# Mutating a minibinder against acylphosphatase

The target was acylphosphatase.

Target sequence: MASHGEASPYAVRLSARVFGVVQGVGFRFWTMGKAEELGLTGEVRNVDDGSVAVVAEGPEPQVRALLDWLKSDRTPGRVERVEDELSAADGSFHGFRAR

Starting binder sequence: SEEIEKLREELFELAKKLVKKTNELAKKKGIDFKLEVFKKKGNIYFRENLNGIEEEIDRIPEDASEEDLKNFLGYIRWNLELVEAQ

Folding the sequences together gives this model.
Amino acid sequence: MASHGEASPYAVRLSARVFGVVQGVGFRFWTMGKAEELGLTGEVRNVDDGSVAVVAEGPEPQVRALLDWLKSDRTPGRVERVEDELSAADGSFHGFRAR
Amino acid sequence: SEEIEKLREELFELAKKLVKKTNELAKKKGIDFKLEVFKKKGNIYFRENLNGIEEEIDRIPEDASEEDLKNFLGYIRWNLELVEAQ
């Protein structure tokens, strides 16, 4: 069902790259849990360079809450740096999953 | 050495506790995620199964230094605190 445009124009996309000791025990699991709690769609994956890539779409306050959590001391890893970019959501995700 | 052996024993026991509690939490949340820890040829391995895809995520080699073991133990303790706070 096509939306009436209201949800889509207000949705944003976070593209984040998380650096540090972040491909450890359960980081992707916790990220999925947090994104689900916030009602976001997207994905989290381990990247070959040791970083974690996170893409999340949804209302801007919730997307920013996820970004704040990734930068916080409340993650299972030792996050040293987060590179992030916000853009318009394109609606390509139907849930939040890990790869 | 006796100190390293004690650290490895403590680490493995605490890792097993972390694995159990994390898997219980994943099941409660309905997330298709399983964590394992096991010994093989003197090494300690951590392995994840996430949505049917299995990955080795950490390894503690048999010749890990005392400093490395203490660091990893702290990492495990931190993760256990997070899981137990849920």
């Amino acid at each position: 069902m096509a939306s009436h445009g209201e949800a889509s124009p207000y949705a944003v996309r976070l593209s984040a790259r998380v650096f540090g000791v972040v491909q450890g025990v359960g980081f992707r699991f916790w990220t999925m849990g947090k994104a689900e709690e916030l009602g976001l769609t997207g994905e989290v994956r381990n990247v070959d360079d040791g970083s974690v890539a996170v893409v999340a779409e949804g209302p801007e306050p919730q997307v920013r809450a996820l970004l704040d959590w990734l930068k916080s001391d409340r993650t299972p890893g030792r996050v040293e740096r987060v590179e992030d970019e916000l853009s318009a959501a394109d609606g390509s995700f139907h849930g939040f999953r890990a790869r | 050495s006796e100190e390293i052996e004690k650290l490895r024993e403590e680490l493995f026991e605490l890792a097993k506790k972390l694995v159990k509690k994390t898997n219980e939490l994943a099941k409660k949340k309905g997330i298709d995620f399983k964590l394992e820890v096991f010994k093989k040829k003197g090494n300690i391995y951590f392995r994840e199964n996430l949505n049917g895809i299995e990955e080795e995520i950490d390894r503690i080699p048999e010749d890990a230094s005392e400093e490395d073991l203490k660091n990893f133990l702290g990492y495990i303790r931190w993760n256990l605190e997070l899981v137990e706070a849920q």

Nothing was measured at the bench; every structure and outcome here came from a structure prediction model.

## Mutant 1: A26Y/D58V

Binder A26, in helix 1, rested against target F29, while D58, in strand 3, only grazed target G24 and V25. With tyrosine and valine in their places, the mutant scored below the starting sequence, which remained the working design.

The model could not place the mutant reliably. Tyrosine may have been too large for the space beside target F29, but the lost aspartate could also have mattered.

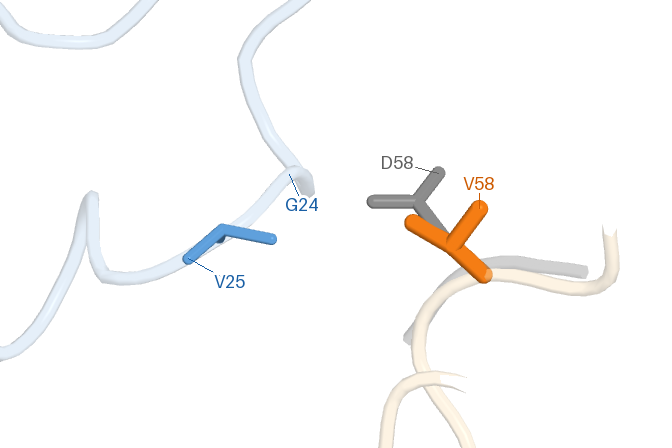
D58V overlaid on the earlier design's pose, with the old side chain in gray, the new one in orange and target G24 and V25 in blue. Throughout, dashed lines are the polar contacts of just the one model drawn; some don't hold up in repeat predictions, and the text doesn't count them.

## Mutant 2: F33V/V83A

Two hydrophobic binder residues were shortened: F33 in strand 1, which touched target F29, and V83 in helix 2, which touched target W30. Predicted affinity fell, and neither mutation was kept.

No dependable binding geometry emerged. Smaller side chains would plausibly cover less of the target's aromatic rings.

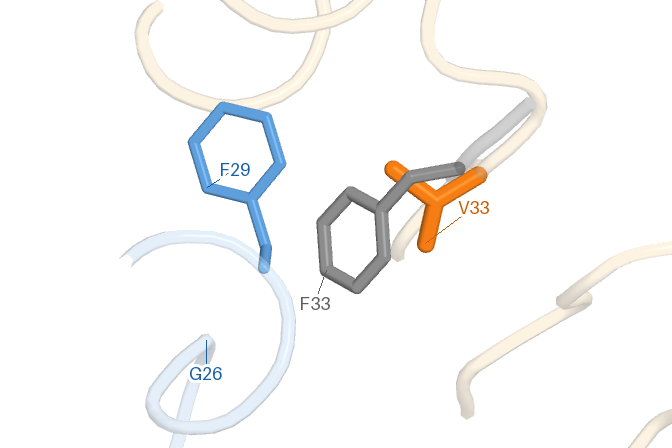
F33V laid onto the earlier design's pose, beside target G26 and F29.

## Mutant 3: N51D/L82E

Acidic residues replaced the binder's loop residue N51, which brushed target A98, and L82 in helix 2, which lay against target W30 and P76. This mutant ranked lower than the working design and was dropped.

Its position on the target was uncertain. A carboxylate is costly to remove from water, so glutamate probably suited the nonpolar W30 and P76 less well than leucine had.

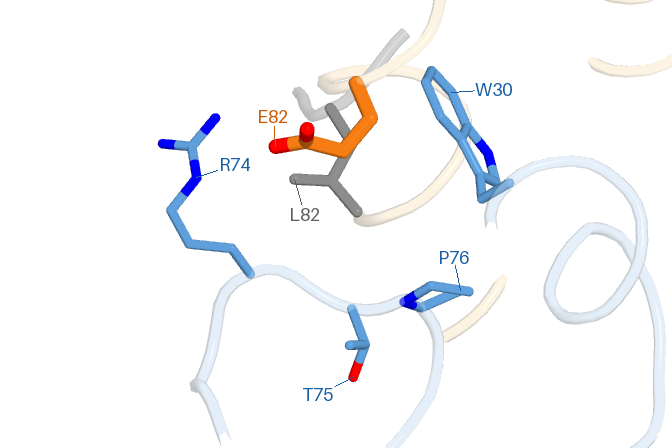
L82E with target W30, R74, T75 and P76.

## Mutant 4: L50A/W78G

Binder L50, in strand 2, sat against target R28, M32 and A98. Binder W78, in helix 2, contacted target D73, R74 and P76 and hydrogen-bonded to the T75 backbone. When they became alanine and glycine, predicted affinity rose sharply, and the mutant became the working design.

A50 only skimmed the leucine's former partners, and G78 made no lasting contact. Elsewhere, binder I31 reached target M32, binder N51 met target R97, and binder N79 moved its hydrogen bond from the backbone of target P76 to that of V25. Removing bulk may have let the binder settle into a better position, although the effect could not be assigned to either mutation alone.

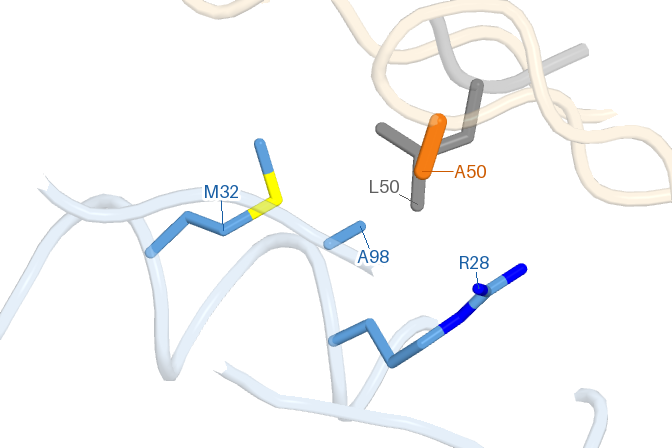
L50A with target R28, M32 and A98.

## Mutant 5: L25F/L82D

Binder L25, in helix 1, touched target F29 and W30, and L82 now lay against target W30, R74, T75 and P76. With phenylalanine and aspartate substituted, the mutant was far less likely to bind, by the model, and was set aside.

The complex was too uncertain to interpret. As with L82E, a charge beside target W30 was a plausible cause, though the added ring might also have crowded the interface.

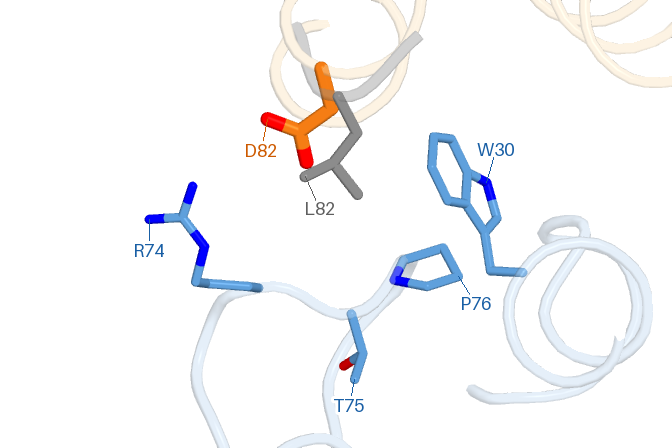
L82D superimposed on the earlier design's pose, near target W30, R74, T75 and P76.

## Mutant 6: F46H/L82I

Histidine replaced binder F46, a strand 2 residue resting on target G24, and isoleucine replaced L82, the neighbor of target W30, R74, T75 and P76. The pair scored below the working design and was not carried forward.

H46 barely reached G24, I82 kept only W30, and binder E48 lost its hydrogen bond to the target G26 backbone. Isoleucine branches closer to the backbone than leucine, so shape may have mattered at position 82 as well as hydrophobicity.

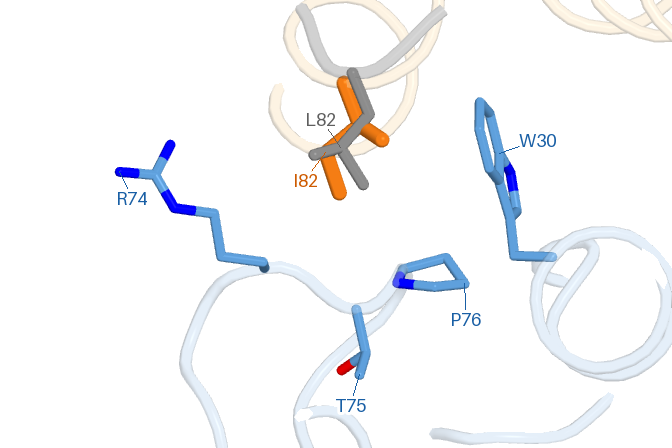
L82I beside target W30, R74, T75 and P76.

## Mutant 7: L25P/K29E

Both mutations lay in binder helix 1, where L25 contacted target F29 and W30 and K29 lightly touched target F29. The mutant ranked far lower, leaving the working design unchanged.

The model found no convincing placement. Proline lacks the backbone NH that helical hydrogen bonding needs and may have distorted the helix; the charge reversal's share was unknown.

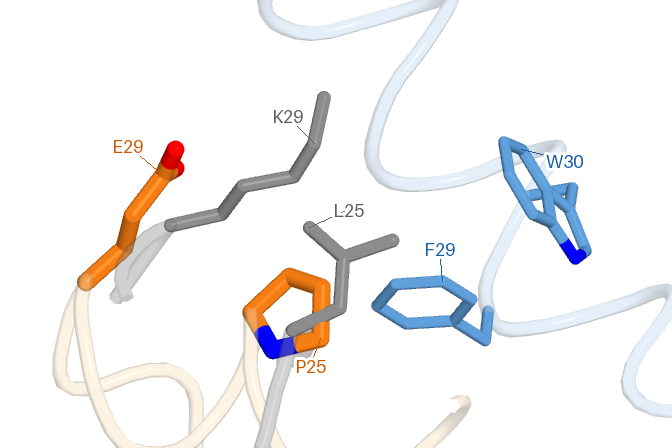
L25P/K29E laid onto the earlier design's pose, with target F29 and W30.

## Mutant 8: I53K/Y75W

Binder I53, in strand 3, leaned on target R99, and binder Y75, in helix 2, on target V21, G77 and R78. Changing them to lysine and tryptophan made predicted affinity fall steeply, so both were discarded.

K53 hardly met R99, perhaps because like charges repel. W75 contacted target V25 and G77 and no longer V21 or R78, while binder L82 lost target P76, suggesting that the larger ring displaced helix 2. A new hydrogen bond from binder E48 to target N46 and a contact from binder R59 to target V21 did not compensate.

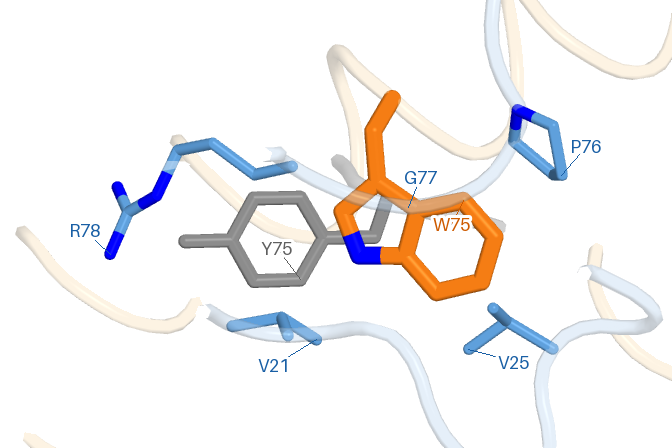
Y75W among target V21, V25, P76, G77 and R78.

## Mutant 9: E55W/Q86F

Binder E55, in strand 3, formed a salt bridge with target R28 and a hydrogen bond to target N46. The binder's last residue, Q86, touched target W30. With both made aromatic, the mutant was expected to be a much weaker binder and was not kept.

W55 lay along target N46, V47 and D48 without either polar interaction, and F86 had no consistent partner. The extra nonpolar surface apparently could not make up for the lost charge pair and W30 contact.

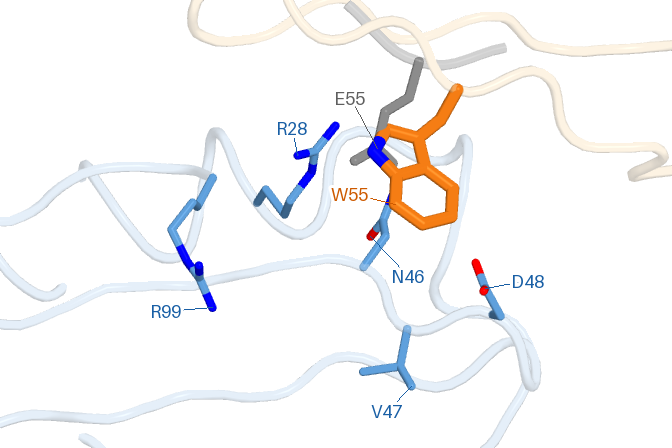
E55W with target R28, N46, V47, D48 and R99.

## Mutant 10: A50L/N79D

Leucine returned in place of binder A50, which skimmed target R28, M32 and A98. Aspartate replaced N79 in helix 2, which hydrogen-bonded to the target V25 backbone and touched target P76. The mutant scored far below the working design and was dropped.

No trustworthy complex was predicted. Unlike asparagine, a charged aspartate side chain cannot donate a hydrogen bond, which may have broken the backbone link. The restored leucine could also have interfered.

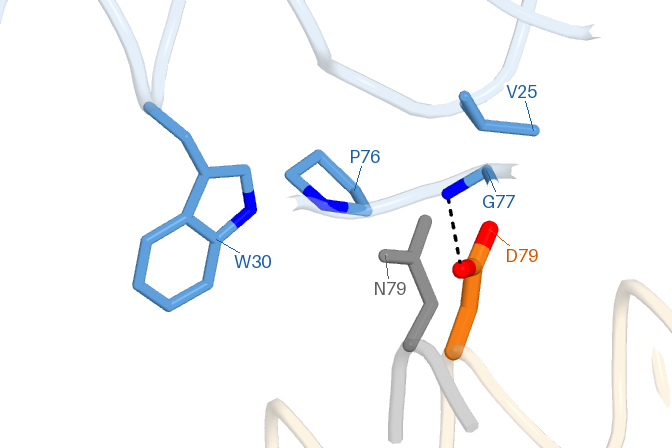
N79D near target V25, W30, P76 and G77.

## Mutant 11: E48P/Q86V

Binder E48, in strand 2, hydrogen-bonded to the target G26 backbone and paired with target R28, while binder Q86 rested on target W30. By the model, proline and valine here made binding far less likely, and the working design stood.

The mutant's contacts could not be read with confidence. Proline removed the carboxylate and may also have disrupted the strand, though Q86V was not tested separately.

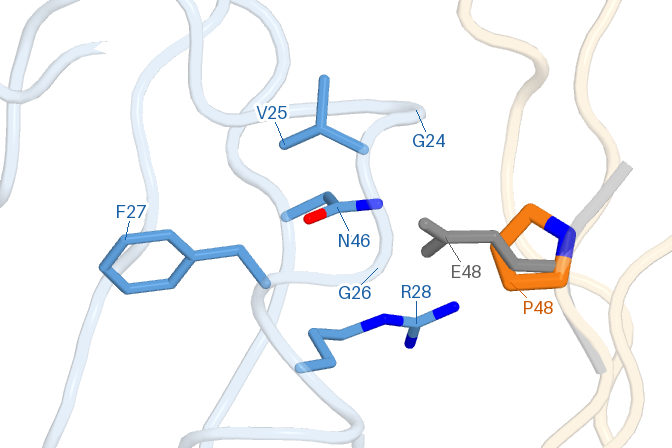
E48P overlaid on the earlier design's pose, with target G24, V25, G26, F27, R28 and N46.

## Mutant 12: A50V/V83M

Two binder side chains were enlarged: A50, at the fringe of target R28, M32 and A98, and V83, against target W30. The result ranked much lower and was rejected.

V50 met target A98, M83 spanned target F29 and W30, and binder F33 gained target M32, but binder N51 lost target R97. These mostly added contacts did not readily explain so large a drop.

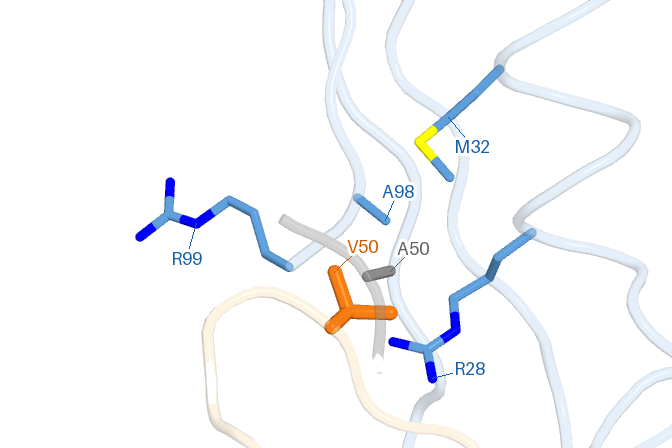
A50V with target R28, M32, A98 and R99.

## Mutant 13: L25I/A26F

In binder helix 1, L25 touched target F29 and W30, and A26 touched F29. After their replacement by isoleucine and phenylalanine, predicted affinity fell a long way, and the working design was retained.

The binding mode was unresolved. As with A26Y, an aromatic ring may not have fitted at position 26, and isoleucine is also less favorable in a helix than leucine.

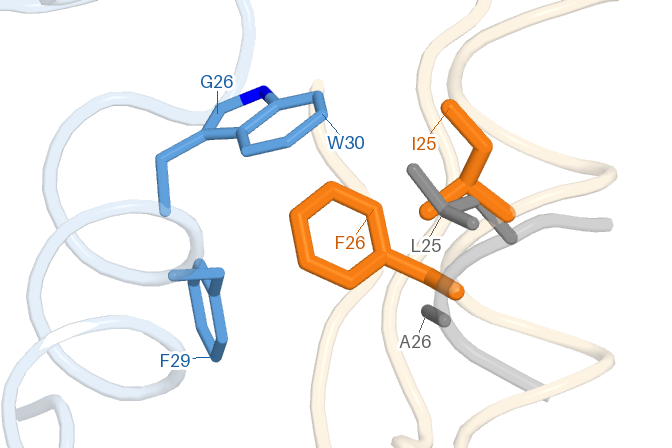
L25I/A26F beside target G26, F29 and W30.

## Mutant 14: F46L/N79Q

Leucine replaced binder F46, which covered target G24, and glutamine replaced binder N79, the partner of target P76 and the V25 backbone. This mutant was expected to be a far weaker binder, so it went no further.

The model gave no firm arrangement. Glutamine keeps the amide but holds it one carbon farther out, possibly spoiling the hydrogen bond, and leucine lacks a flat ring to lay over glycine.

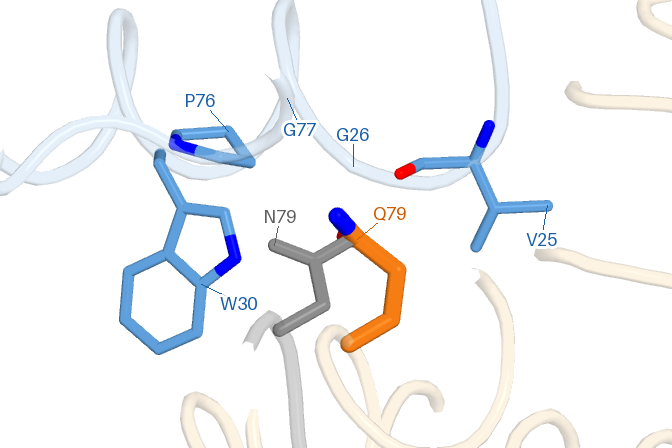
N79Q with target V25, G26, W30, P76 and G77.

## Mutant 15: I31L/R59N

The binder's loop residue I31 contacted target F29 and M32, and R59, in strand 3, hydrogen-bonded to the target Q23 backbone. The leucine and asparagine version scored far below the working design and was abandoned.

L31 contacted target G33 and E36 instead, and N59 touched target G24 without the Q23 bond. Binder F33 gained target M32, but binder E48 lost its bond to target G26. The missing backbone hydrogen bonds probably contributed.

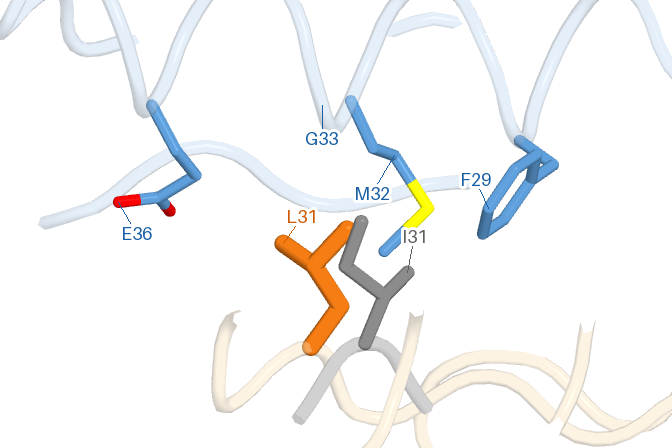
I31L near target F29, M32, G33 and E36.

## Mutant 16: E55D/D58K

In binder strand 3, E55 paired with target R28 and hydrogen-bonded to target N46, whereas D58 had no regular target contact. With the first shortened and the second reversed in charge, the mutant ranked far higher and became the working design.

D55 kept the glutamate's interactions, K58 found no steady partner, and binder F33 gained target M32. That gain had also appeared in lower-ranked mutants, so contacts alone did not explain the result. The shorter acid may have held its partners with less loss of flexibility, or lysine may have improved the binder's charge balance.

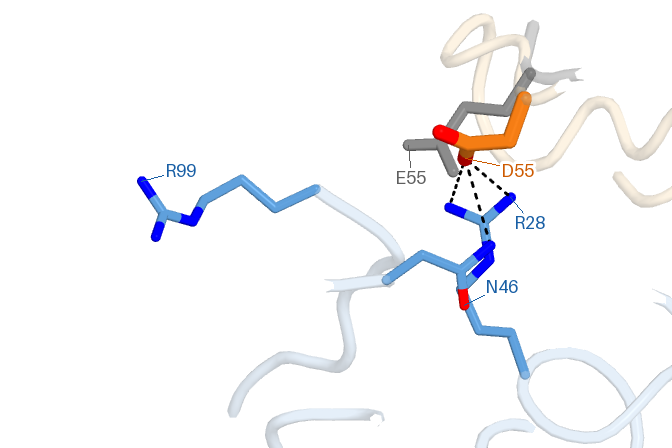
E55D with target R28, N46 and R99.

## Mutant 17: A50L/G78N

Binder A50 made only glancing contact with target R28, M32 and A98, and G78 had no persistent partner. Introducing leucine and asparagine caused a large fall in predicted affinity, and neither was adopted.

L50 pressed against those same target residues, N78 grazed target D73 and T75, and binder K29 met target F29. However, binder F33 lost target M32, N51 lost target R97, and E48 lost a hydrogen bond to the target G24 backbone. Added bulk may have pushed neighboring parts of the interface apart.

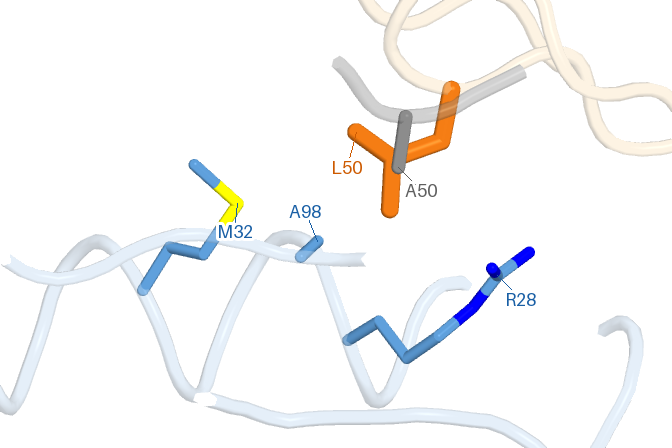
A50L beside target R28, M32 and A98.

## Mutant 18: I57E/G78N

Glutamate replaced binder I57, which lay in strand 3 against target Q23 and G24, and asparagine again replaced the unengaged G78. The model rated this mutant much less likely to bind, and it was not kept.

E57 scarcely reached Q23 and G24, N78 brushed target T75 and G77, and binder F72 lost target V21 and V25. A charge may have been unsuitable in this close-fitting spot, although G78N could also have been responsible.

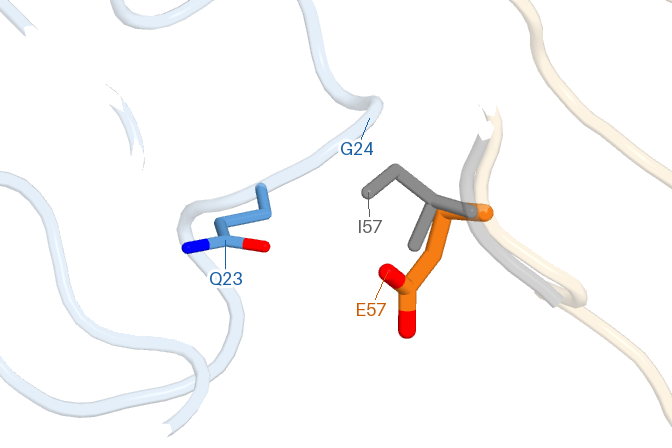
I57E with target Q23 and G24.

## The final design

The best design was mutant 16, carrying L50A/E55D/D58K/W78G. It ranked far higher than the starting sequence, and its interface was predicted with confidence.

Final binder sequence: SEEIEKLREELFELAKKLVKKTNELAKKKGIDFKLEVFKKKGNIYFRENANGIEDEIKRIPEDASEEDLKNFLGYIRGNLELVEAQ

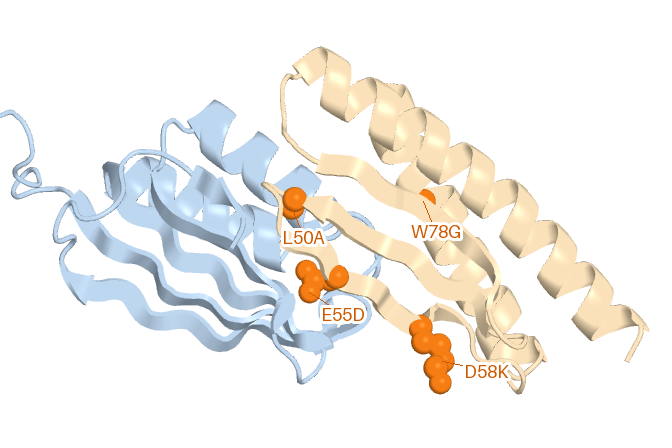
The whole final complex, with the target in pale blue, the binder in pale orange and the side chains that differ from the start as orange spheres.

## What this target wants from a binder

The predictions favored largely hydrophobic cover for target F29, W30 and M32, supplied by binder T22, L25, A26, I31, F33, L82, V83 and Q86. Leucine at 82 also reached target R74, T75 and P76. Binder F46 and I57 covered target G24, F72 and Y75 met target V21, and N51 and I53 held the target's C-terminal residues.

They also favored precisely placed polar groups. Acids at binder 48 and 55 engaged target R28 and N46, with E48 also bonding to the target backbone from G24 to G26. Binder N79 and R59 bonded to the backbones of target V25 and Q23, respectively. The preferred combination had small residues at binder 50 and 78, with aspartate at 55 and lysine at 58.

Because mutations came in pairs, the rules for single positions remained inferences. With that caution, the predictions argued against acids at binder 57, 79 and 82, aromatic rings at 26, extra bulk at 50 and 78, proline in the contacting helix or strand, and loss of the acids facing target R28.